# A nanobody against a bacterial aromatic ring hydroxylase

Target, the aromatic ring hydroxylase: MIHESTVLDALMDVIDPELGINIVDLGLIYGIEIDEEGDDRGISIQFTLTYPGCPVGDLIQSEIVRVVTEATGLPVGATIIWNPPWNMERMSEAARLELGYPI

Starting nanobody, numbered sequentially along the chain: QVQLVESGGGLVQPGGSLRLSCAASGFTFSGYPMNWYRQVPGQGLEWVTSIGLLGKTLYADSVKGRFTVSRDNPKSTVSLQMNSLKPEDTGVYYCMAIHIADLGAVHWGQGTQVTVSS

Predicted complex (target, then binder):
Amino acid sequence: MIHESTVLDALMDVIDPELGINIVDLGLIYGIEIDEEGDDRGISIQFTLTYPGCPVGDLIQSEIVRVVTEATGLPVGATIIWNPPWNMERMSEAARLELGYPI
Amino acid sequence: QVQLVESGGGLVQPGGSLRLSCAASGFTFSGYPMNWYRQVPGQGLEWVTSIGLLGKTLYADSVKGRFTVSRDNPKSTVSLQMNSLKPEDTGVYYCMAIHIADLGAVHWGQGTQVTVSS
Repeated sequence: MIHESTVLDALMDVIDPELGINIVDLGLIYGIEIDEEGDDRGISIQFTLTYPGCPVGDLIQSEIVRVVTEATGLPVGATIIWNPPWNMERMSEAARLELGYPI
Repeated sequence: QVQLVESGGGLVQPGGSLRLSCAASGFTFSGYPMNWYRQVPGQGLEWVTSIGLLGKTLYADSVKGRFTVSRDNPKSTVSLQMNSLKPEDTGVYYCMAIHIADLGAVHWGQGTQVTVSS
């Protein structure tokens, strides 16, 4: 049985290279769906980027698929979504502090 | 009124070095993570390196050990020292500023051409 926390822990290894912060602490993960059995076996990850047109979007998507596949052994799909738009309030307090913003 | 102006590009032989500079104006430079990208002929933009507000640096695997990014906040500049250049490093190099507290605050320079050819 794969818990959502296993997927989140793997996702913390994915770094937004423009900012140097993992995508979980940046608040880029909007949804995780885990199906371990049946015809729909796999993991679906919904994520976003800090702005539209970000050139590293494909890199981030590929890294999501790679780390979650390695951690779970299941087929993984990662879908970018833009609504709602990302904003700074989605970041953890630790991420805001690491980037030098007041909390 | 925001401007990022790259300079220092040129033609160099394989194994050579170049130092790129990016001069920033029209915004509070110290509040922005800075990035270098390159446009390789026939390919999309490739992220090269970043330097954060507090000086943390990251590099693409293809340039680690050869490229060094630095910033000078009093002078509002970011620099890219490129050593051991290869033909694969040929492209237009852009600096970019992103301020994540303000959606849409992404600023690009005009680019400077780097050509590595024998």

All structures and effects on binding described here are computed predictions, with no experimental confirmation.

## I100V/G104Q

Both edits fall in the binder's CDR3, where I100 packs against target L19, W86 and L99 and G104 makes no lasting contact. The I100V/G104Q variant shows better predicted binding and becomes the best design so far.

V100 keeps target L19 and W86, trades L99 for Y101, and hydrogen-bonds to Y101 through its backbone. Binder I98 also gains target L19, while Q104 finds no steady partner. The smaller valine may let the loop settle better, though the two edits are not tested apart.

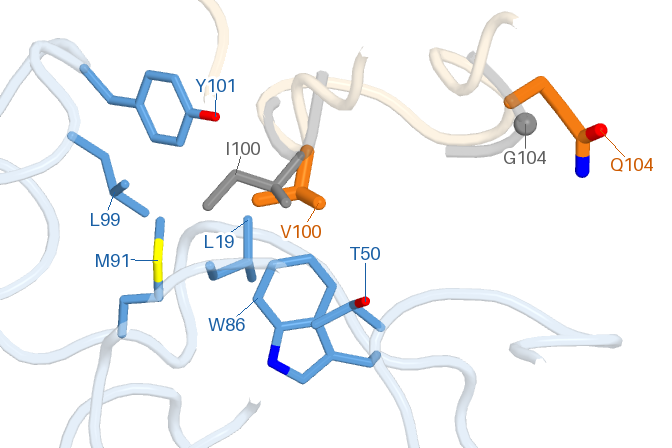
I100V/G104Q with target L19, W86, L99 and Y101, showing old side chains in gray, new ones in orange and target residues in blue. In every panel, a dashed line is a polar contact in that particular model; the description keeps to bonds found in a majority of the models.

## N35H/S50G/A101Y

Binder N35 in CDR1 packs against target E18 and hydrogen-bonds to its backbone. S50 in CDR2 bonds to the backbone of target P17, and A101 in CDR3 rests on target M88 and Y101. When you put N35H/S50G/A101Y into the binder, predicted affinity falls.

The pose shifts. H35 bonds to target E18 and reaches P55, and the new tyrosine keeps the alanine's partners. However, G50 makes no steady contact, and framework Y37 loses its hydrogen bond to target E18 and its packing on E18 and P55. Disturbing this polar network is a plausible cost.

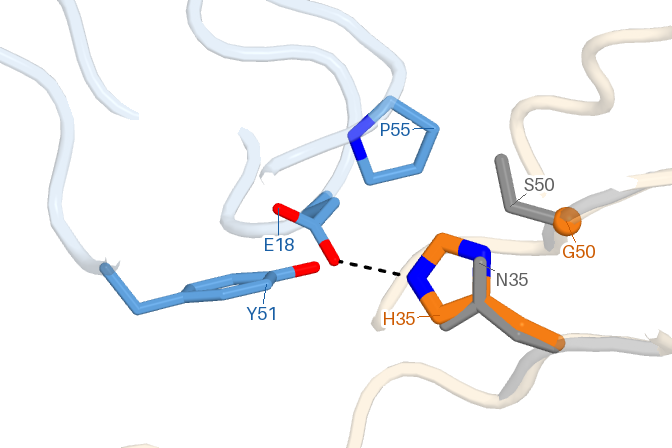
N35H/S50G with target E18, Y51 and P55, the old binder laid onto the new pose.

## S50G/L53I/I98L

Binder S50 bonds to the backbone of target P17, its CDR2 neighbor L53 packs on target L99, and I98 in CDR3 lies against target L19 and Y51. For this variant, predicted affinity falls relative to the best design so far.

I53 and L98 keep the old partners, and L98 adds target E18. The evident loss is again the serine's hydrogen bond, which glycine has no hydroxyl to make. That makes S50G a suspect, although it never appears alone.

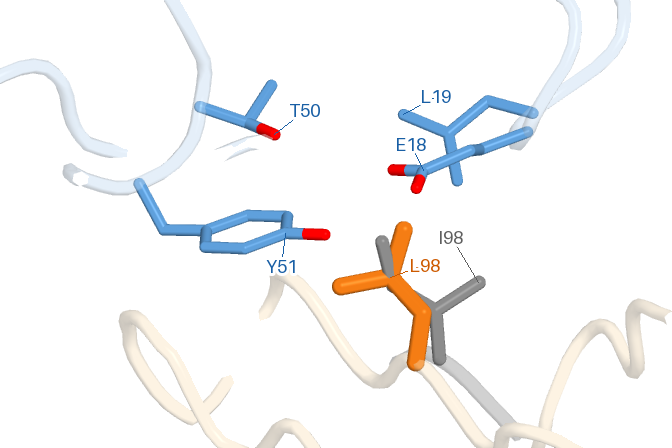
I98L with target E18, L19, T50 and Y51.

## P33S/N35H/H99F

In the binder's CDR1, P33 only grazes target E18, L19 and L99, while N35 bonds to the E18 backbone. H99 in CDR3 packs on target Y101. Introduced together, these edits are predicted to be about neutral for binding.

S33 and F99 have no steady contacts, and H35 packs on target E18 without the hydrogen bond. Binder S50 switches its bond from the backbone of target P17 to that of E18, and binder L103 picks up target L19 and M88. These gains may offset the losses.

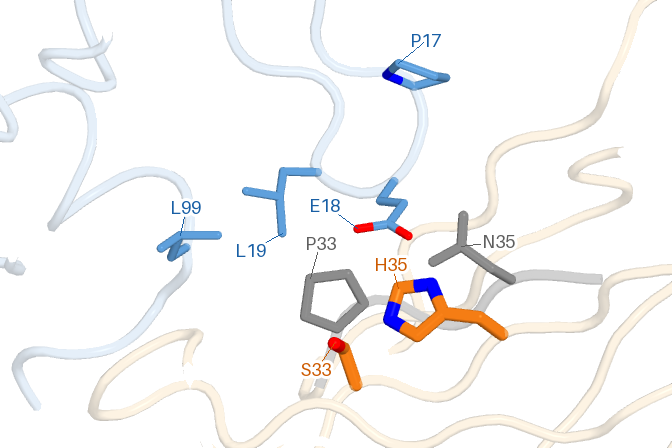
N35H/P33S with target P17, E18, L19 and L99.

## L53V/H99D/A101E

All three binder residues meet hydrophobic side chains: L53 packs on target L99, H99 on target Y101, and A101 on target M88 and Y101. The L53V/H99D/A101E variant shows much poorer predicted binding.

V53 only brushes target L19 and E98, D99 loses steady contact, and E101 hardly reaches target Y101. Binder V100 also comes off target L19 and W86. Either the shorter side chain at 53 or the two new acids could be responsible, and this variant alone cannot separate them.

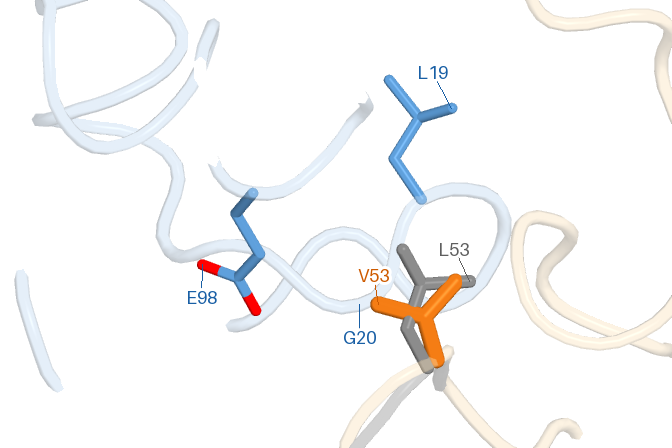
L53V with target L19, G20 and E98, the old binder laid onto the new pose.

## I98G

Binder I98 spans target L19 and Y51. When you strip it back to glycine, predicted affinity falls sharply.

The complex no longer has a reliable predicted pose, so there are no new contacts to read. Glycine removes the side chain and frees the backbone, and CDR3 probably needs some bulk here to seat itself on the target.

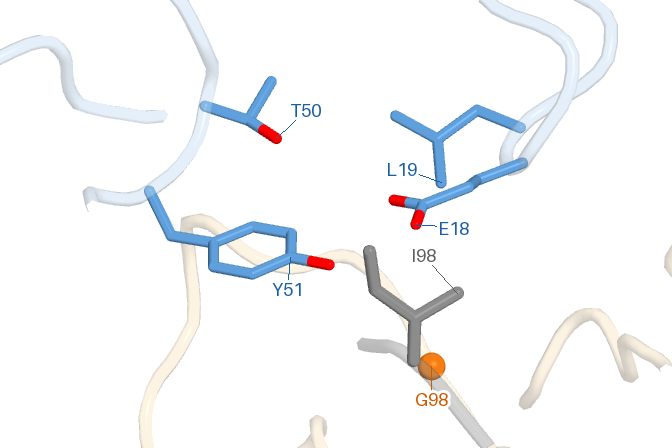
I98G with target E18, L19, T50 and Y51, the variant laid onto the earlier design's pose.

## H99D

This edit takes binder H99, which packs on target Y101, by itself. For the H99D variant, predicted affinity stays about level with the best design so far.

D99 has no steady partner. Binder I98 loses target Y51 and V100 loses target L19 and W86, while binder L103 gains target L19 and M91. The loop seems able to redistribute its packing, and the histidine's contact looks dispensable.

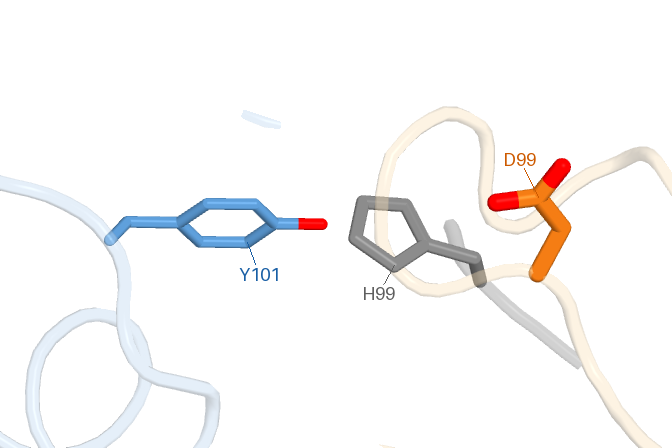
H99D beside target Y101.

## H99D/A101E

Binder H99 lies against target Y101, and A101 against target M88 and Y101. Introduced into this binder, H99D/A101E is predicted to make little difference to binding.

D99 again makes no lasting contact, E101 only skims target M88 and Y101, and binder I98 and V100 lose the same packing as with H99D alone. Since the two acids are tolerated, the large drop with L53V/H99D/A101E points to L53V, at least in their company. Valine is probably too short to replace leucine against target L99.

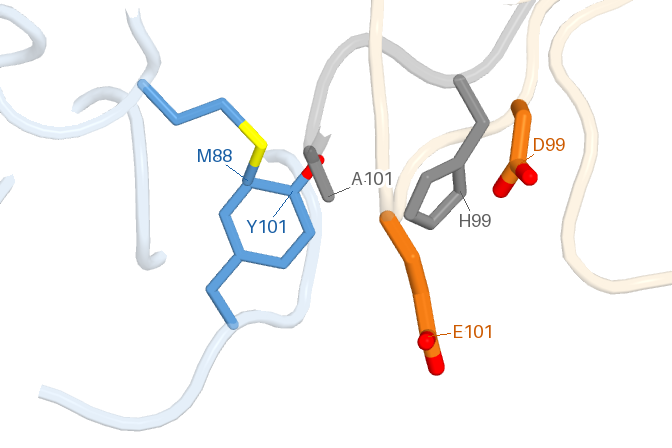
A101E/H99D with target M88 and Y101.

## L103N

Binder L103, in CDR3, makes only glancing contact with target T50 and W86. The L103N variant shows better predicted binding and becomes the best design so far.

N103 has no steady partner, and binder V100 loses target L19, so the contacts do not explain the gain. A polar side chain may simply suit a position where leucine is poorly buried.

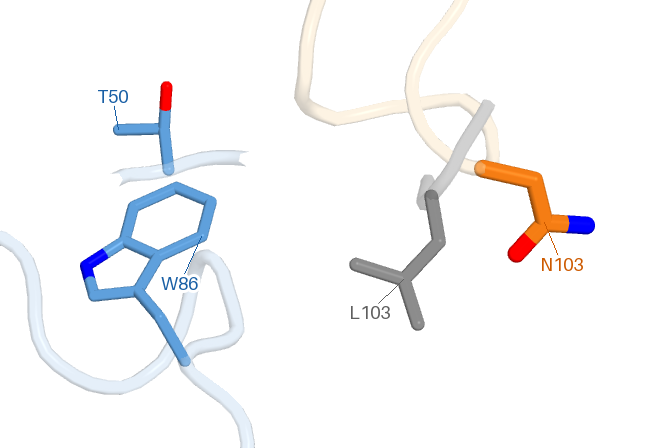
L103N with target T50 and W86.

## P33F/L54N

Binder P33 sits just at the edge of target E18, L19 and L99, and L54 in CDR2 has no steady contact. When you put P33F/L54N into the binder, predicted affinity falls steeply.

F33 packs on target L19 and L99, while N54 stays unengaged. Despite some added packing elsewhere, binder I98 loses target L19 and V100 loses its backbone bond to target Y101. The ring may be displacing CDR3.

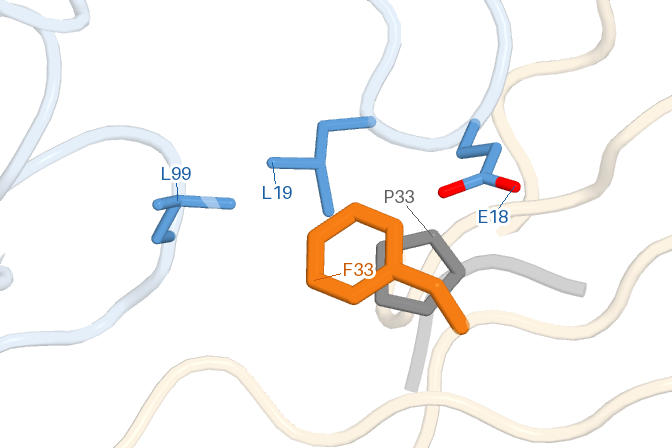
P33F with target E18, L19 and L99.

## P33F

Here the only edit is at binder P33, with its light touch on target E18, L19 and L99. For the P33F variant, predicted affinity drops far below that of the best design so far.

F33 packs on target L19, L99 and Y101, but binder N35 loses its bond to the target E18 backbone, Y37 stops packing on E18, and L53 comes off target L99. In this background the ring seems to win its contacts at the expense of its neighbors.

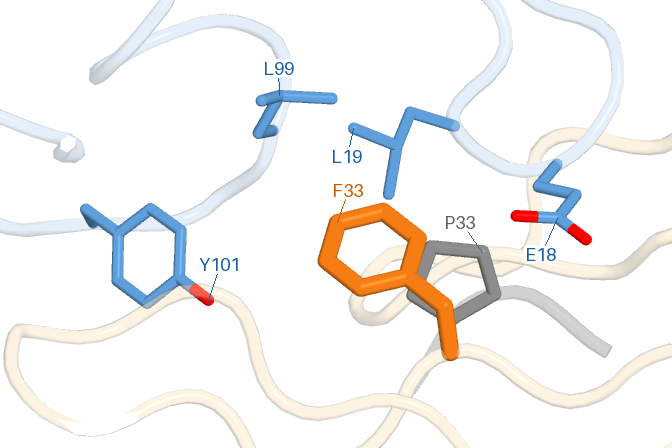
P33F with target E18, L19, L99 and Y101.

## P33F/L58N/I98R

Binder P33 grazes target E18, L19 and L99, L58 in CDR2 packs on target P17, and I98 now lies against target E18, L19 and Y51. Introduced together, these edits are a predicted improvement for binding, and the variant becomes the best design so far.

R98 forms a salt bridge with target E18, hydrogen-bonds to T50 and packs on Y51. F33 covers target L19, L99 and Y101, while N58 only brushes P17, L19 and G20. The three contacts lost with P33F alone are lost again, but binder S50 gains a bond to the target E18 backbone and L53 finds target Y101.

Arginine suits this site, with a long stem to lie against tyrosine and a charged tip for the glutamate. It plausibly compensates for the ring's costs, though its effect is not separated from that of L58N.

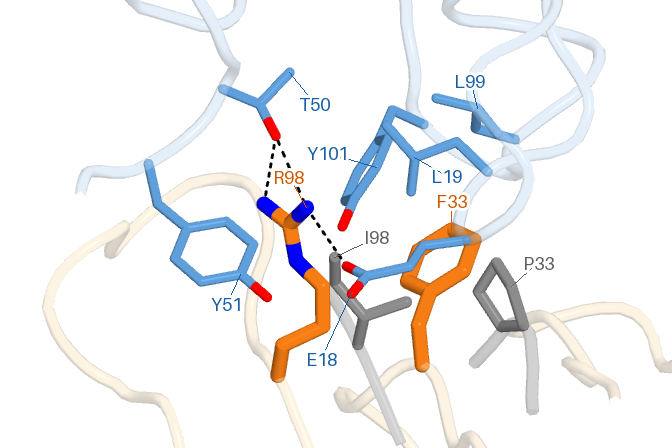
I98R/P33F with target E18, L19, T50, Y51, L99 and Y101.

## F33K/R98K/N103L

Binder F33 covers target L19, L99 and Y101, and R98 engages target E18, T50 and Y51. In this design N103 also bonds to the backbone of target T50 and packs on Y51. The F33K/R98K/N103L variant shows far poorer predicted binding.

The nanobody adopts a different pose, with K33 pairing with target D9 and D13, K98 with D25, and L103 packing on V24 and S92. Changing three contact residues at once probably removes too much of what holds the original pose, and the new salt bridges do not make up for it.

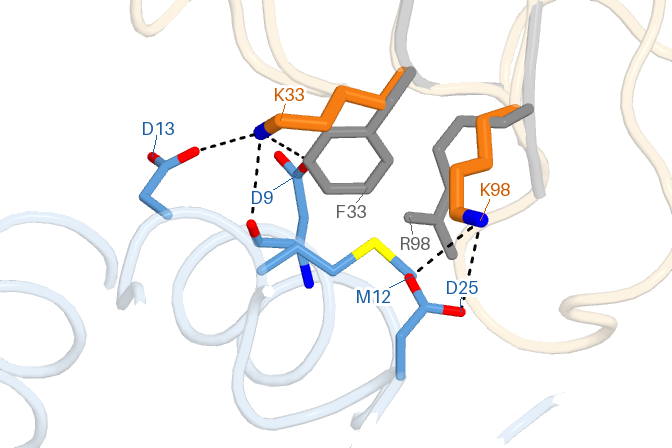
F33K/R98K with target D9, D13 and D25, the old binder laid onto the new pose.

## V106I

Binder V106, late in CDR3, packs on target Y51. When you put V106I into the binder, predicted affinity holds, and valine is kept.

I106 makes the same contact, and binder R98 adds target L19. There appears to be room for the extra carbon but little to gain from it.

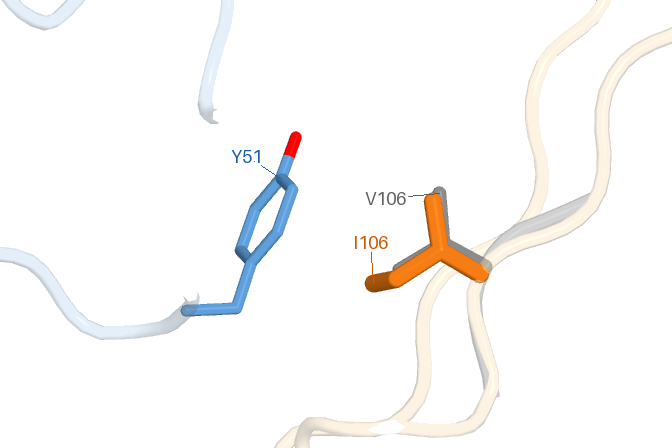
V106I beside target Y51.

## F33G/L53P

Binder F33 packs on target L19, L99 and Y101, and L53 shares Y101 with it. For the F33G/L53P variant, predicted affinity falls far below that of the best design so far.

G33 has no steady contact, P53 scarcely reaches target L99, and framework L45 loses target P55. CDR3 gains some packing, but the hydrophobic patch has lost two large partners, which is the likely cost. Proline may also distort CDR2.

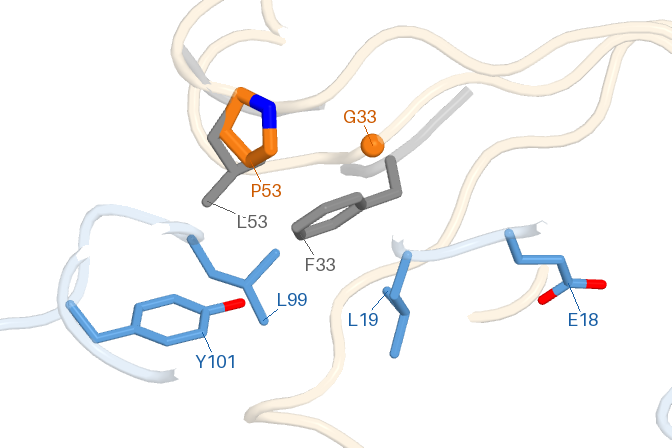
F33G/L53P with target E18, L19, L99 and Y101.

## F33A/V100I

Binder F33 rests on target L19, L99 and Y101, and V100 on target W86 and Y101. Introduced into this binder, F33A/V100I is a large predicted setback for binding.

I100 keeps valine's partners and adds target L19 and a backbone bond to Y101. A33 makes no lasting contact, and binder S50 loses its bond to the target E18 backbone. Losing the ring is the likelier cause, suggesting that this design now relies on it, although neither edit is tested alone here.

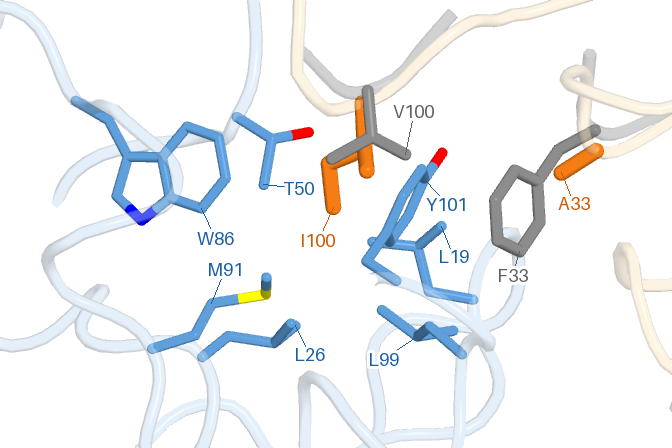
V100I/F33A with target L19, W86, L99 and Y101.

## R98N/V100Y

Binder R98 ties together target E18, T50 and Y51, while V100 packs on target W86 and Y101. The R98N/V100Y variant shows much poorer predicted binding.

No pose is predicted with confidence. Asparagine lacks arginine's reach and charge, and tyrosine may be too bulky for the valine's site. Either could unseat CDR3.

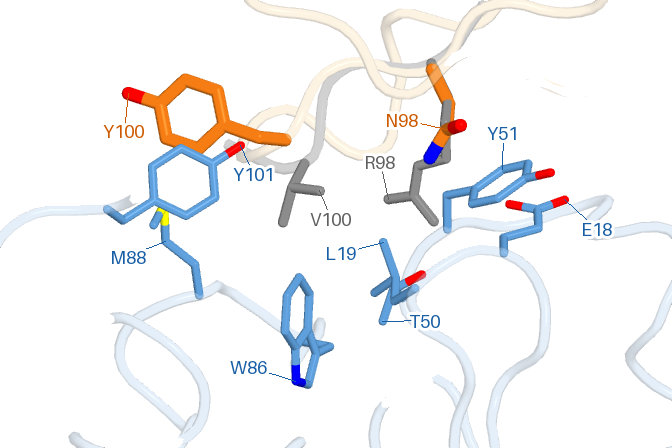
R98N/V100Y with target E18, T50, Y51, W86 and Y101, the variant laid onto the earlier design's pose.

## What this target wants from a binder

The best design overall carries P33F/L58N/I98R/V100 in place of I100, together with L103N/G104Q. Its interface is modelled confidently, and it is predicted to bind far better than the starting nanobody.

Final sequence: QVQLVESGGGLVQPGGSLRLSCAASGFTFSGYFMNWYRQVPGQGLEWVTSIGLLGKTNYADSVKGRFTVSRDNPKSTVSLQMNSLKPEDTGVYYCMARHVADNQAVHWGQGTQVTVSS

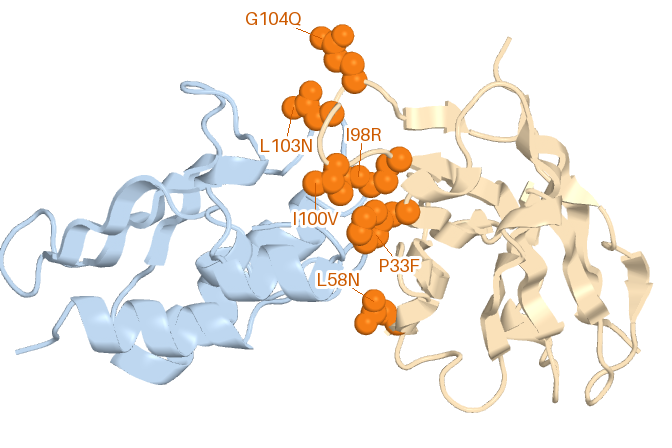
The whole final complex, with the target in pale blue, the binder in pale orange and side chains that differ from the start as orange spheres.

The predictions favor polar partners around target E18: a salt bridge from binder R98, a hydrogen bond from Y37, and the S50 hydroxyl on the P17 and E18 backbone. Binder N103 joins R98 at target T50 and Y51, and K56 pairs with target E98.

They also favor hydrophobic cover for target L19, W86, L99 and Y101, supplied by F33, leucine at 53 and a compact valine at 100. The phenylalanine is favored only alongside L58N/I98R, and is costly without them. Binder Y37, L45, W47 and W108, which are never edited, pack around target P17, P55 and V56. Binder position 106 accepts valine or isoleucine against target Y51, and positions 99 and 101 tolerate acids in the earlier design where they are tried.

The predictions argue against glycine at binder position 98. With less certainty, because these edits come in combinations, they also disfavor asparagine or lysine at 98, glycine at 50, valine or proline at 53, tyrosine at 100, and giving up the ring at 33 once R98 and N58 are in place.